A glutamate juts from a helix of 5-carboxymethyl-2-hydroxymuconate isomerase from Pseudoalteromonas, placing a charge beside a nonpolar strip of isoleucine, leucine and alanine. This is the site for our binder, a nanobody. All structures and binding effects here are computed, and would need confirming by experiment.

Target sequence: MPHIIIEHSPTLQIDASELLSSVHQSVIDSTLFDITTIKTRLIEYQACLLGDGKKDFVHVQIHLLEGRTQAQKQILSELVLARLQHVLSDSVSLSVHPYDLDPTIYRKN

Starting nanobody: QLQLVESGGGLVQAGGSMRLSCAASRNVKFIYTGWHRQAPGKQRELVAKILVELPYYADSVKGRFTISRDNTKNTVYLQMNSLKVEDTAVYYCAALLAKTFEEYWGQGTQVTVSS

Structure prediction before any mutation:
């Protein structure tokens, strides 16, 4: 079920399809989800300012139905962060956070 | 029922090299395999890990240690080069099993680096 939202700065130096597939694969590698239900997307922001003066960032939001343990969510974040570190420069600010969704109010077709 | 068995530890002179091995008793897929160490009077610390296929190293060992995996032998290795007295510790293999997220630890192997 997870919805994966990749947010990044306008000047990020990476092919968008490479970033998209890298993050998507890292979520698959977590073994937490049915592969057919993973929905990954990318948002490029028009402008950004970072408090540490870095030019670029990538932030990944992972929206999943509640029920995974804290340890499972920590490993999921580590897997995604690891993949980002592998494909991106050390100069890019990186962060990942999962968010539990309430299954009693979530709807899909 | 899954067991992790470390081997390769022992006594080595500073500047030397040593290779640790950690064999899994079953052919299973891991999310995480890695090495931790505990020096006398100190807390256990991460040394190196493979998260799926990507290696990570503690800053204190970066450039000197290399973690690798041989999937045909269900074995993960820690190649330790340019050893320092400060690397003296019991080294533990740890793994996190795919799908179940069960954590497994080896019994540890002593590494002693003499000056």

Numbering runs sequentially along each chain rather than following an antibody scheme. The target's glutamate, Glu78, pairs with binder Lys49, while other CDR2 residues cover target Asp29, Leu79, Ala82 and His86. CDR1 meets target Ser30, and CDR3 lies across target Thr31, Leu32, Gln72 and Ile75. Each mutant is compared with the parent, meaning the best design so far.

## Leucine at 53

E53L leaves the nanobody a weaker predicted binder. Glu53 in CDR2 only grazes target Arg83, and the leucine mutant has no reliable placement. Removing a negative charge near that arginine may be the cost.

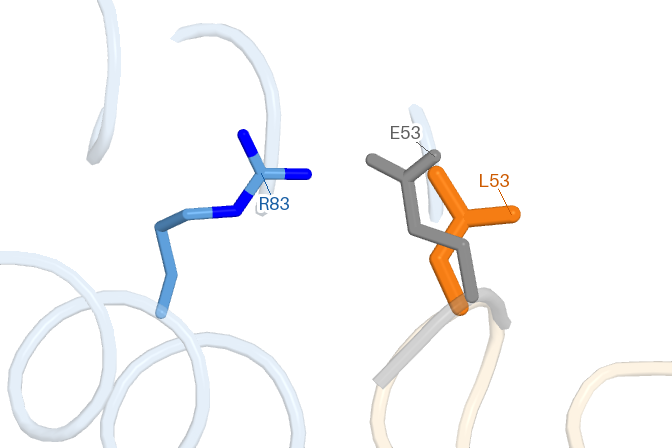
E53L beside target Arg83, with the old side chain gray, the new one orange and the target blue. In every panel, a dashed line is a polar contact in that particular model; some don't hold up in repeat predictions, and the text doesn't count them.

## Tyrosine at 98

With A98Y, the binder is a weaker computed hit than the parent. Ala98 in CDR3 just brushes target Thr31. A large ring may not fit there, though the mutant's geometry is too uncertain to tell.

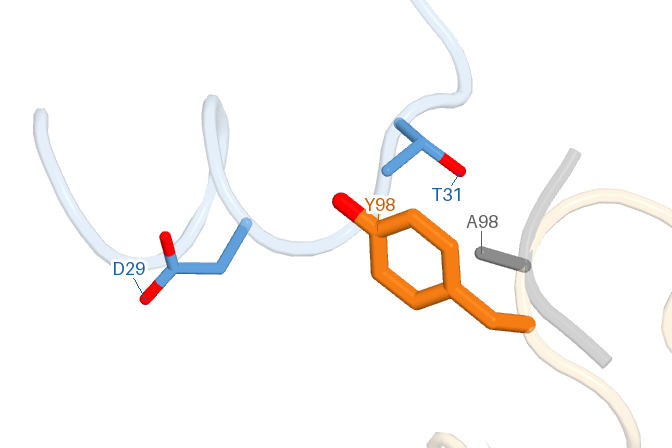
A98Y near target Asp29 and Thr31.

## Tyrosine at 51

The L51Y swap seems to hurt predicted binding badly. Leu51 in CDR2 rests against target Glu78 and Leu79, in the middle of the site. Tyrosine yields no dependable pose, perhaps because its rigid ring needs more room.

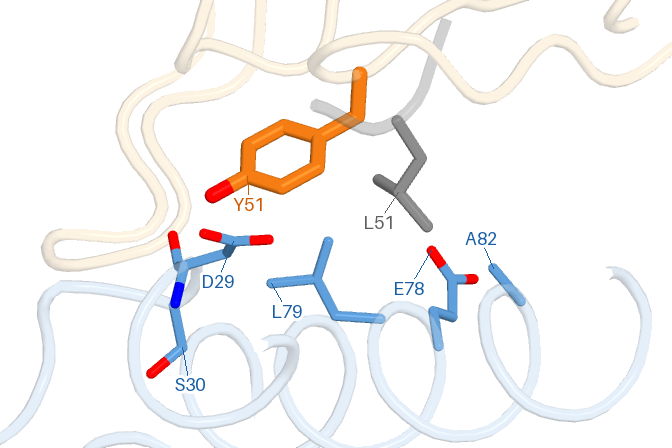
L51Y laid onto the parent's pose, with target Glu78, Leu79 and Ala82.

## Lysine at 31

Against the target, I31K makes for a far worse binder in the model. Ile31 in CDR1 leans on target Ser30, and the mutant cannot be placed with confidence. Lysine probably trades compact packing for a charge that is costly to shield from water.

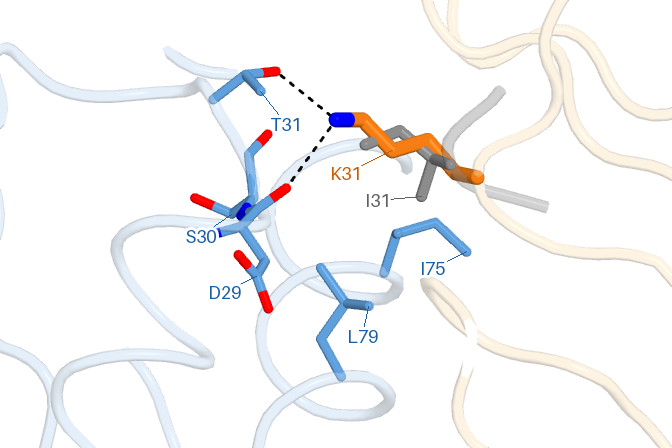
I31K among target Asp29, Ser30, Thr31, Ile75 and Leu79.

## Glutamine at 54

L54Q is predicted to leave a much weaker binder. Leu54 in CDR2 covers target Ala82 and His86, a helical turn apart. The new contacts are unresolved, but a polar amide is plausibly a poor partner for alanine's methyl group.

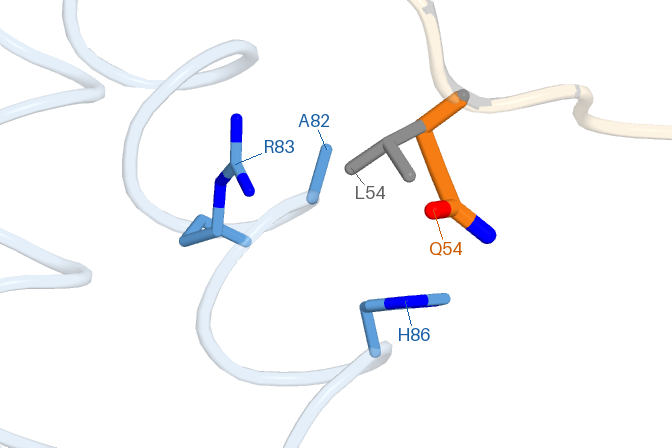
L54Q overlaid on the parent's pose, with target Ala82, Arg83 and His86.

## Glutamine at 31

The I31Q mutant comes out a weaker predicted hit than the parent. Where binder Ile31 meets target Ser30, glutamine gives no trustworthy arrangement. The loss is milder than with lysine, suggesting that polarity is unwelcome here and a positive charge more so.

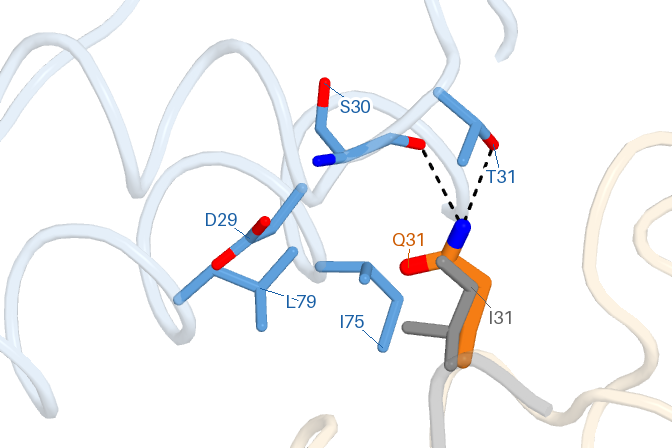
I31Q with target Ser30 and its neighbours Asp29 and Thr31.

## Glycine at 98

The A98G change appears to hurt computed binding. It removes the methyl that skims target Thr31 and may loosen CDR3, though the resulting pose is uncertain. With tyrosine also losing, this position seems to prefer a small side chain to either a large one or none.

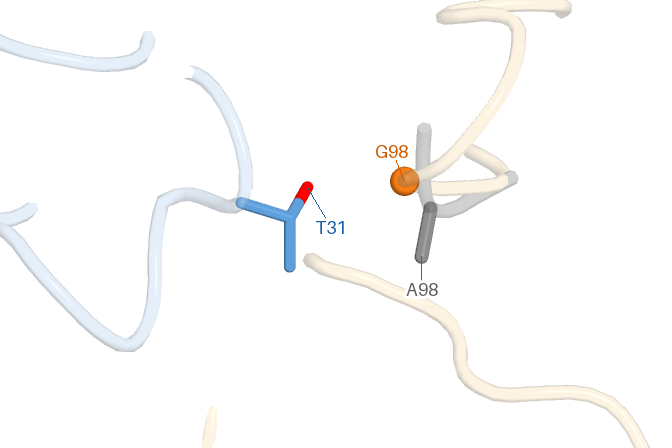
A98G next to target Thr31.

## Aspartate at 53

E53D makes for a better predicted binder and becomes the parent. The glancing contact of binder Glu53 with target Arg83 turns into a salt bridge. Aspartate keeps the charge on a chain one methylene shorter, which presumably positions it better. That also fits the loss with uncharged leucine.

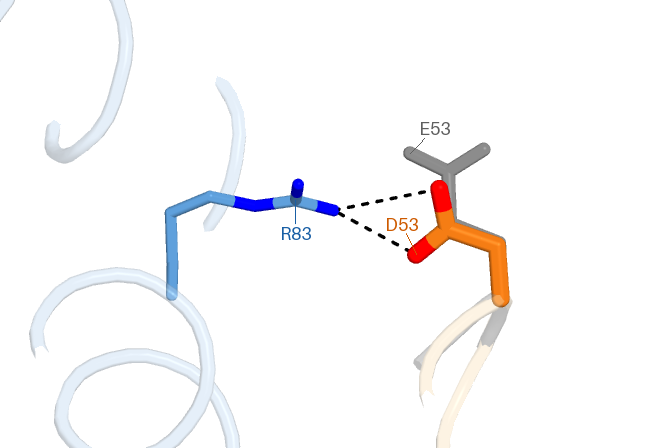
E53D next to target Arg83.

## Phenylalanine at 51

L51F leaves the binder far weaker by prediction. Binder Leu51 nestles against target Glu78 and Leu79, whereas phenylalanine produces no convincing complex. Both aromatics lose heavily, so the likely trouble is the ring's size and shape rather than tyrosine's hydroxyl.

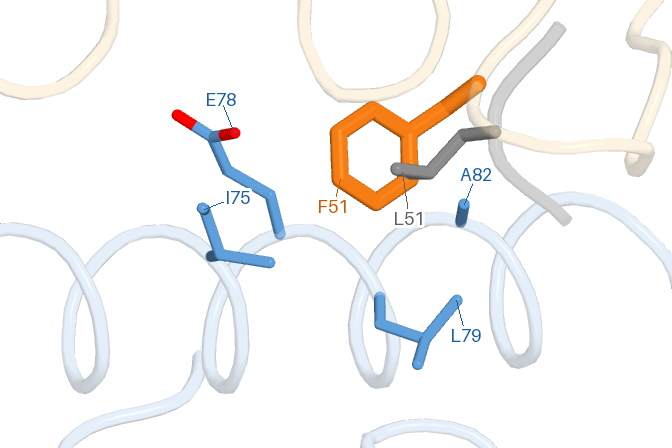
L51F among target Ile75, Glu78, Leu79 and Ala82.

## Glutamate at 54

Carrying L54E, the nanobody is a much weaker modelled hit than the parent. Binder Leu54 now touches target Arg83 as well as Ala82 and His86. An acid might seem to suit the arginine, but no reliable pose emerges, and lost nonpolar packing probably outweighs any attraction.

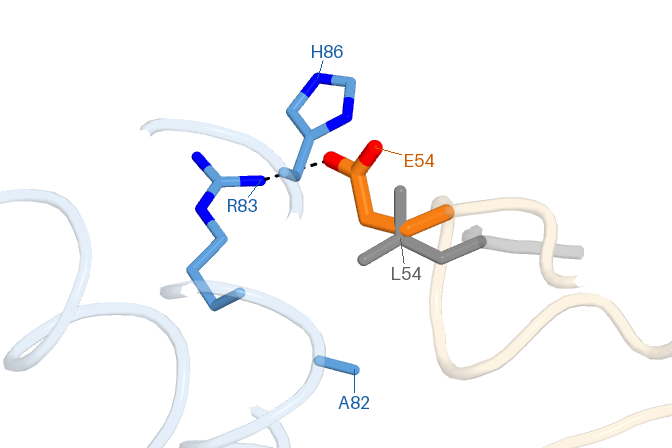
L54E facing target Ala82, Arg83 and His86.

## Tyrosine at 99

The K99Y swap seems to help predicted binding, and it is carried forward with Asp53. Lys99 in CDR3 makes a backbone hydrogen bond to target Thr31. Tyrosine keeps that bond and also settles against the threonine, so the gain plausibly comes from putting the side chain to work.

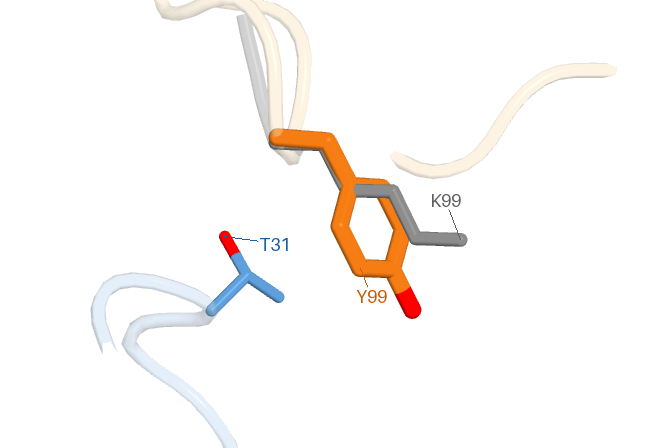
K99Y beside target Thr31.

## Aspartate at 54

L54D makes for a far worse computed binder. The packing of binder Leu54 on target Ala82, Arg83 and His86 gives way to an uncertain pose. Aspartate is favored one position earlier, but here it is probably too short and polar to replace leucine.

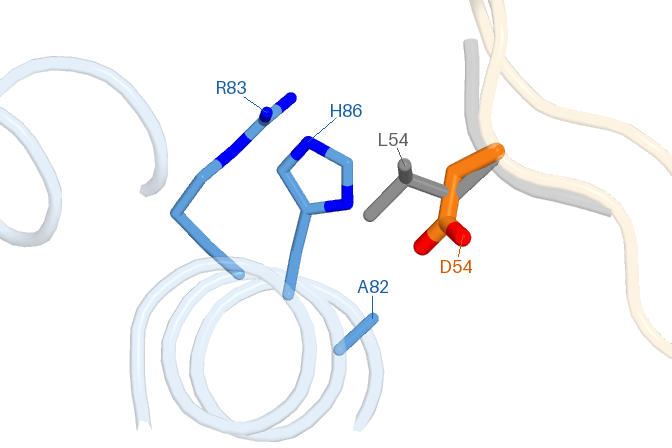
L54D set onto the parent's pose, with target Ala82, Arg83 and His86.

## Tyrosine at 101

F101Y leaves a stronger predicted binder, and the swap is kept. In the parent, Phe101 of CDR3 lies against target Leu32 and Gln72. Tyrosine retains both, touches Ile75 as phenylalanine does in the starting design, and hydrogen-bonds to the backbone of target Ser30. The added hydroxyl likely anchors the ring without sacrificing packing.

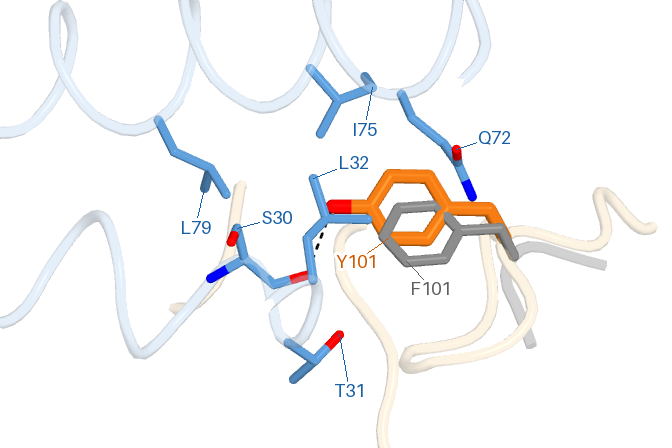
F101Y among target Ser30, Leu32, Gln72 and Ile75.

## Isoleucine at 101

With Y101I, the binder is expected to be a far weaker hit than the parent. Isoleucine cannot supply the hydroxyl's bond to target Ser30, and probably cannot span Leu32, Gln72 and Ile75 as the ring does. Its placement is unclear, but being nonpolar appears insufficient.

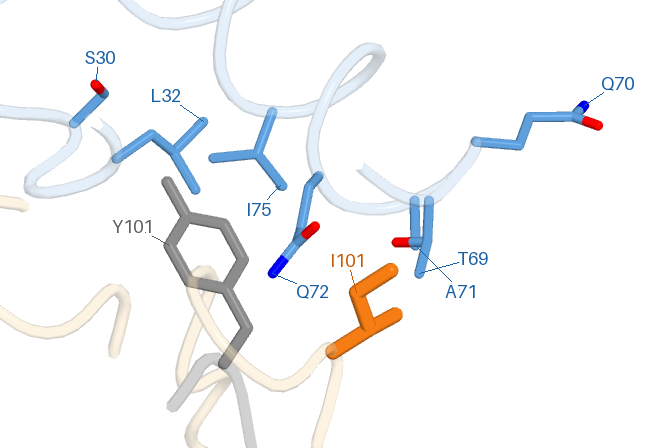
Y101I superposed on the parent's pose, with target Ser30, Leu32, Gln72 and Ile75.

## Methionine at 32

The Y32M change seems to hurt modelled binding severely. Tyr32 in CDR1 sits against target Ile75. Methionine could in principle pack there too, and without a credible mutant pose the contacts don't explain so large a loss.

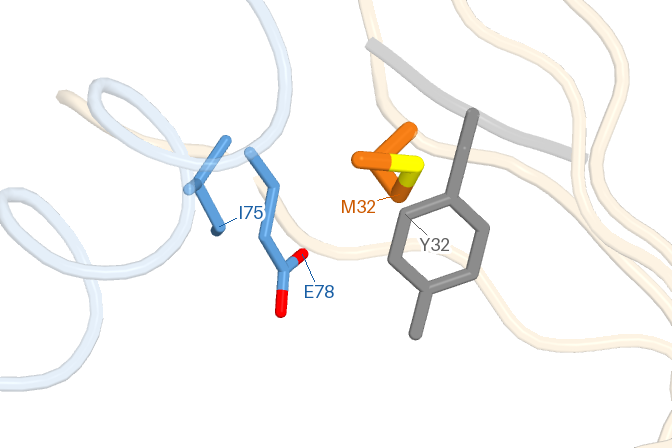
Y32M near target Ile75 and Glu78.

## Tyrosine at 54

Against this target, L54Y makes for a much worse predicted binder. Binder Leu54 fits over target Ala82, Arg83 and His86, while the tyrosine mutant finds no well-defined position. Since an amide, both acids and a large ring all lose heavily, shape and nonpolar character probably both matter.

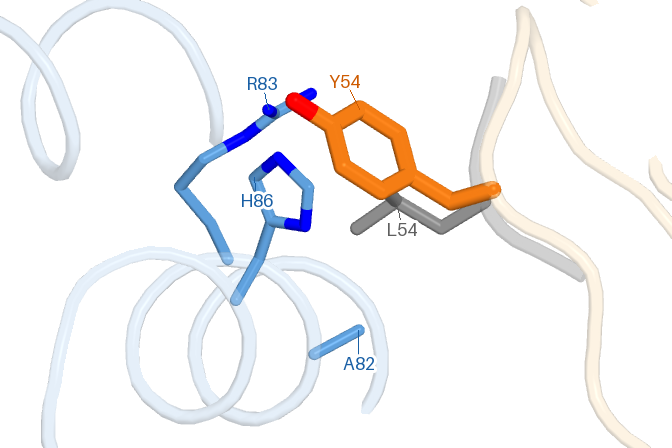
L54Y laid onto the parent's pose, with target Ala82, Arg83 and His86.

## What the target wants

The best design carries E53D/K99Y/F101Y and is predicted to bind far better than the start.

Final nanobody: QLQLVESGGGLVQAGGSMRLSCAASRNVKFIYTGWHRQAPGKQRELVAKILVDLPYYADSVKGRFTISRDNTKNTVYLQMNSLKVEDTAVYYCAALLAYTYEEYWGQGTQVTVSS

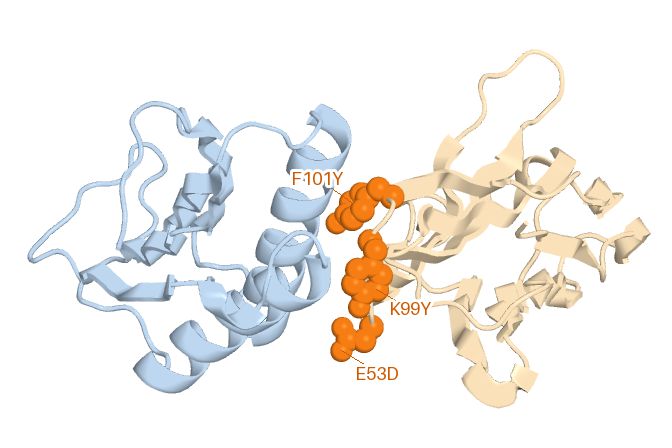
The whole final complex, with the target pale blue, the binder pale orange and the E53D/K99Y/F101Y side chains as orange spheres.

The predictions favor a CDR2 that lays aliphatic side chains along the target helix, with Leu51 and Val52 on target Leu79, and Leu54 over Ala82, Arg83 and His86. Complementary charges flank them: binder Lys49 pairs with target Glu78, and the short acid Asp53 with target Arg83. Binder Tyr56 contacts target Ala82 and hydrogen-bonds to Gln85, while binder Leu96 meets target Ile75. Binder positions 49, 52, 56 and 96 are never varied, so their roles rest on modelled contacts alone.

In the binder's other loops, the predictions favor Ile31 against target Ser30, a small Ala98 against target Thr31, and tyrosines at 32, 99 and 101. Tyr32 covers target Ile75, Tyr99 adds packing to a backbone bond with target Thr31, and Tyr101 combines ring contacts with a hydrogen bond to the target's Ser30 backbone.

The binder swaps they disfavor are aromatics at 51, polar, acidic or bulky replacements at 54, long polar side chains at 31, tyrosine or glycine at 98, and loss of the acid at 53 or the ring at 32 or 101. Each predicted gain keeps an existing contact and builds on it.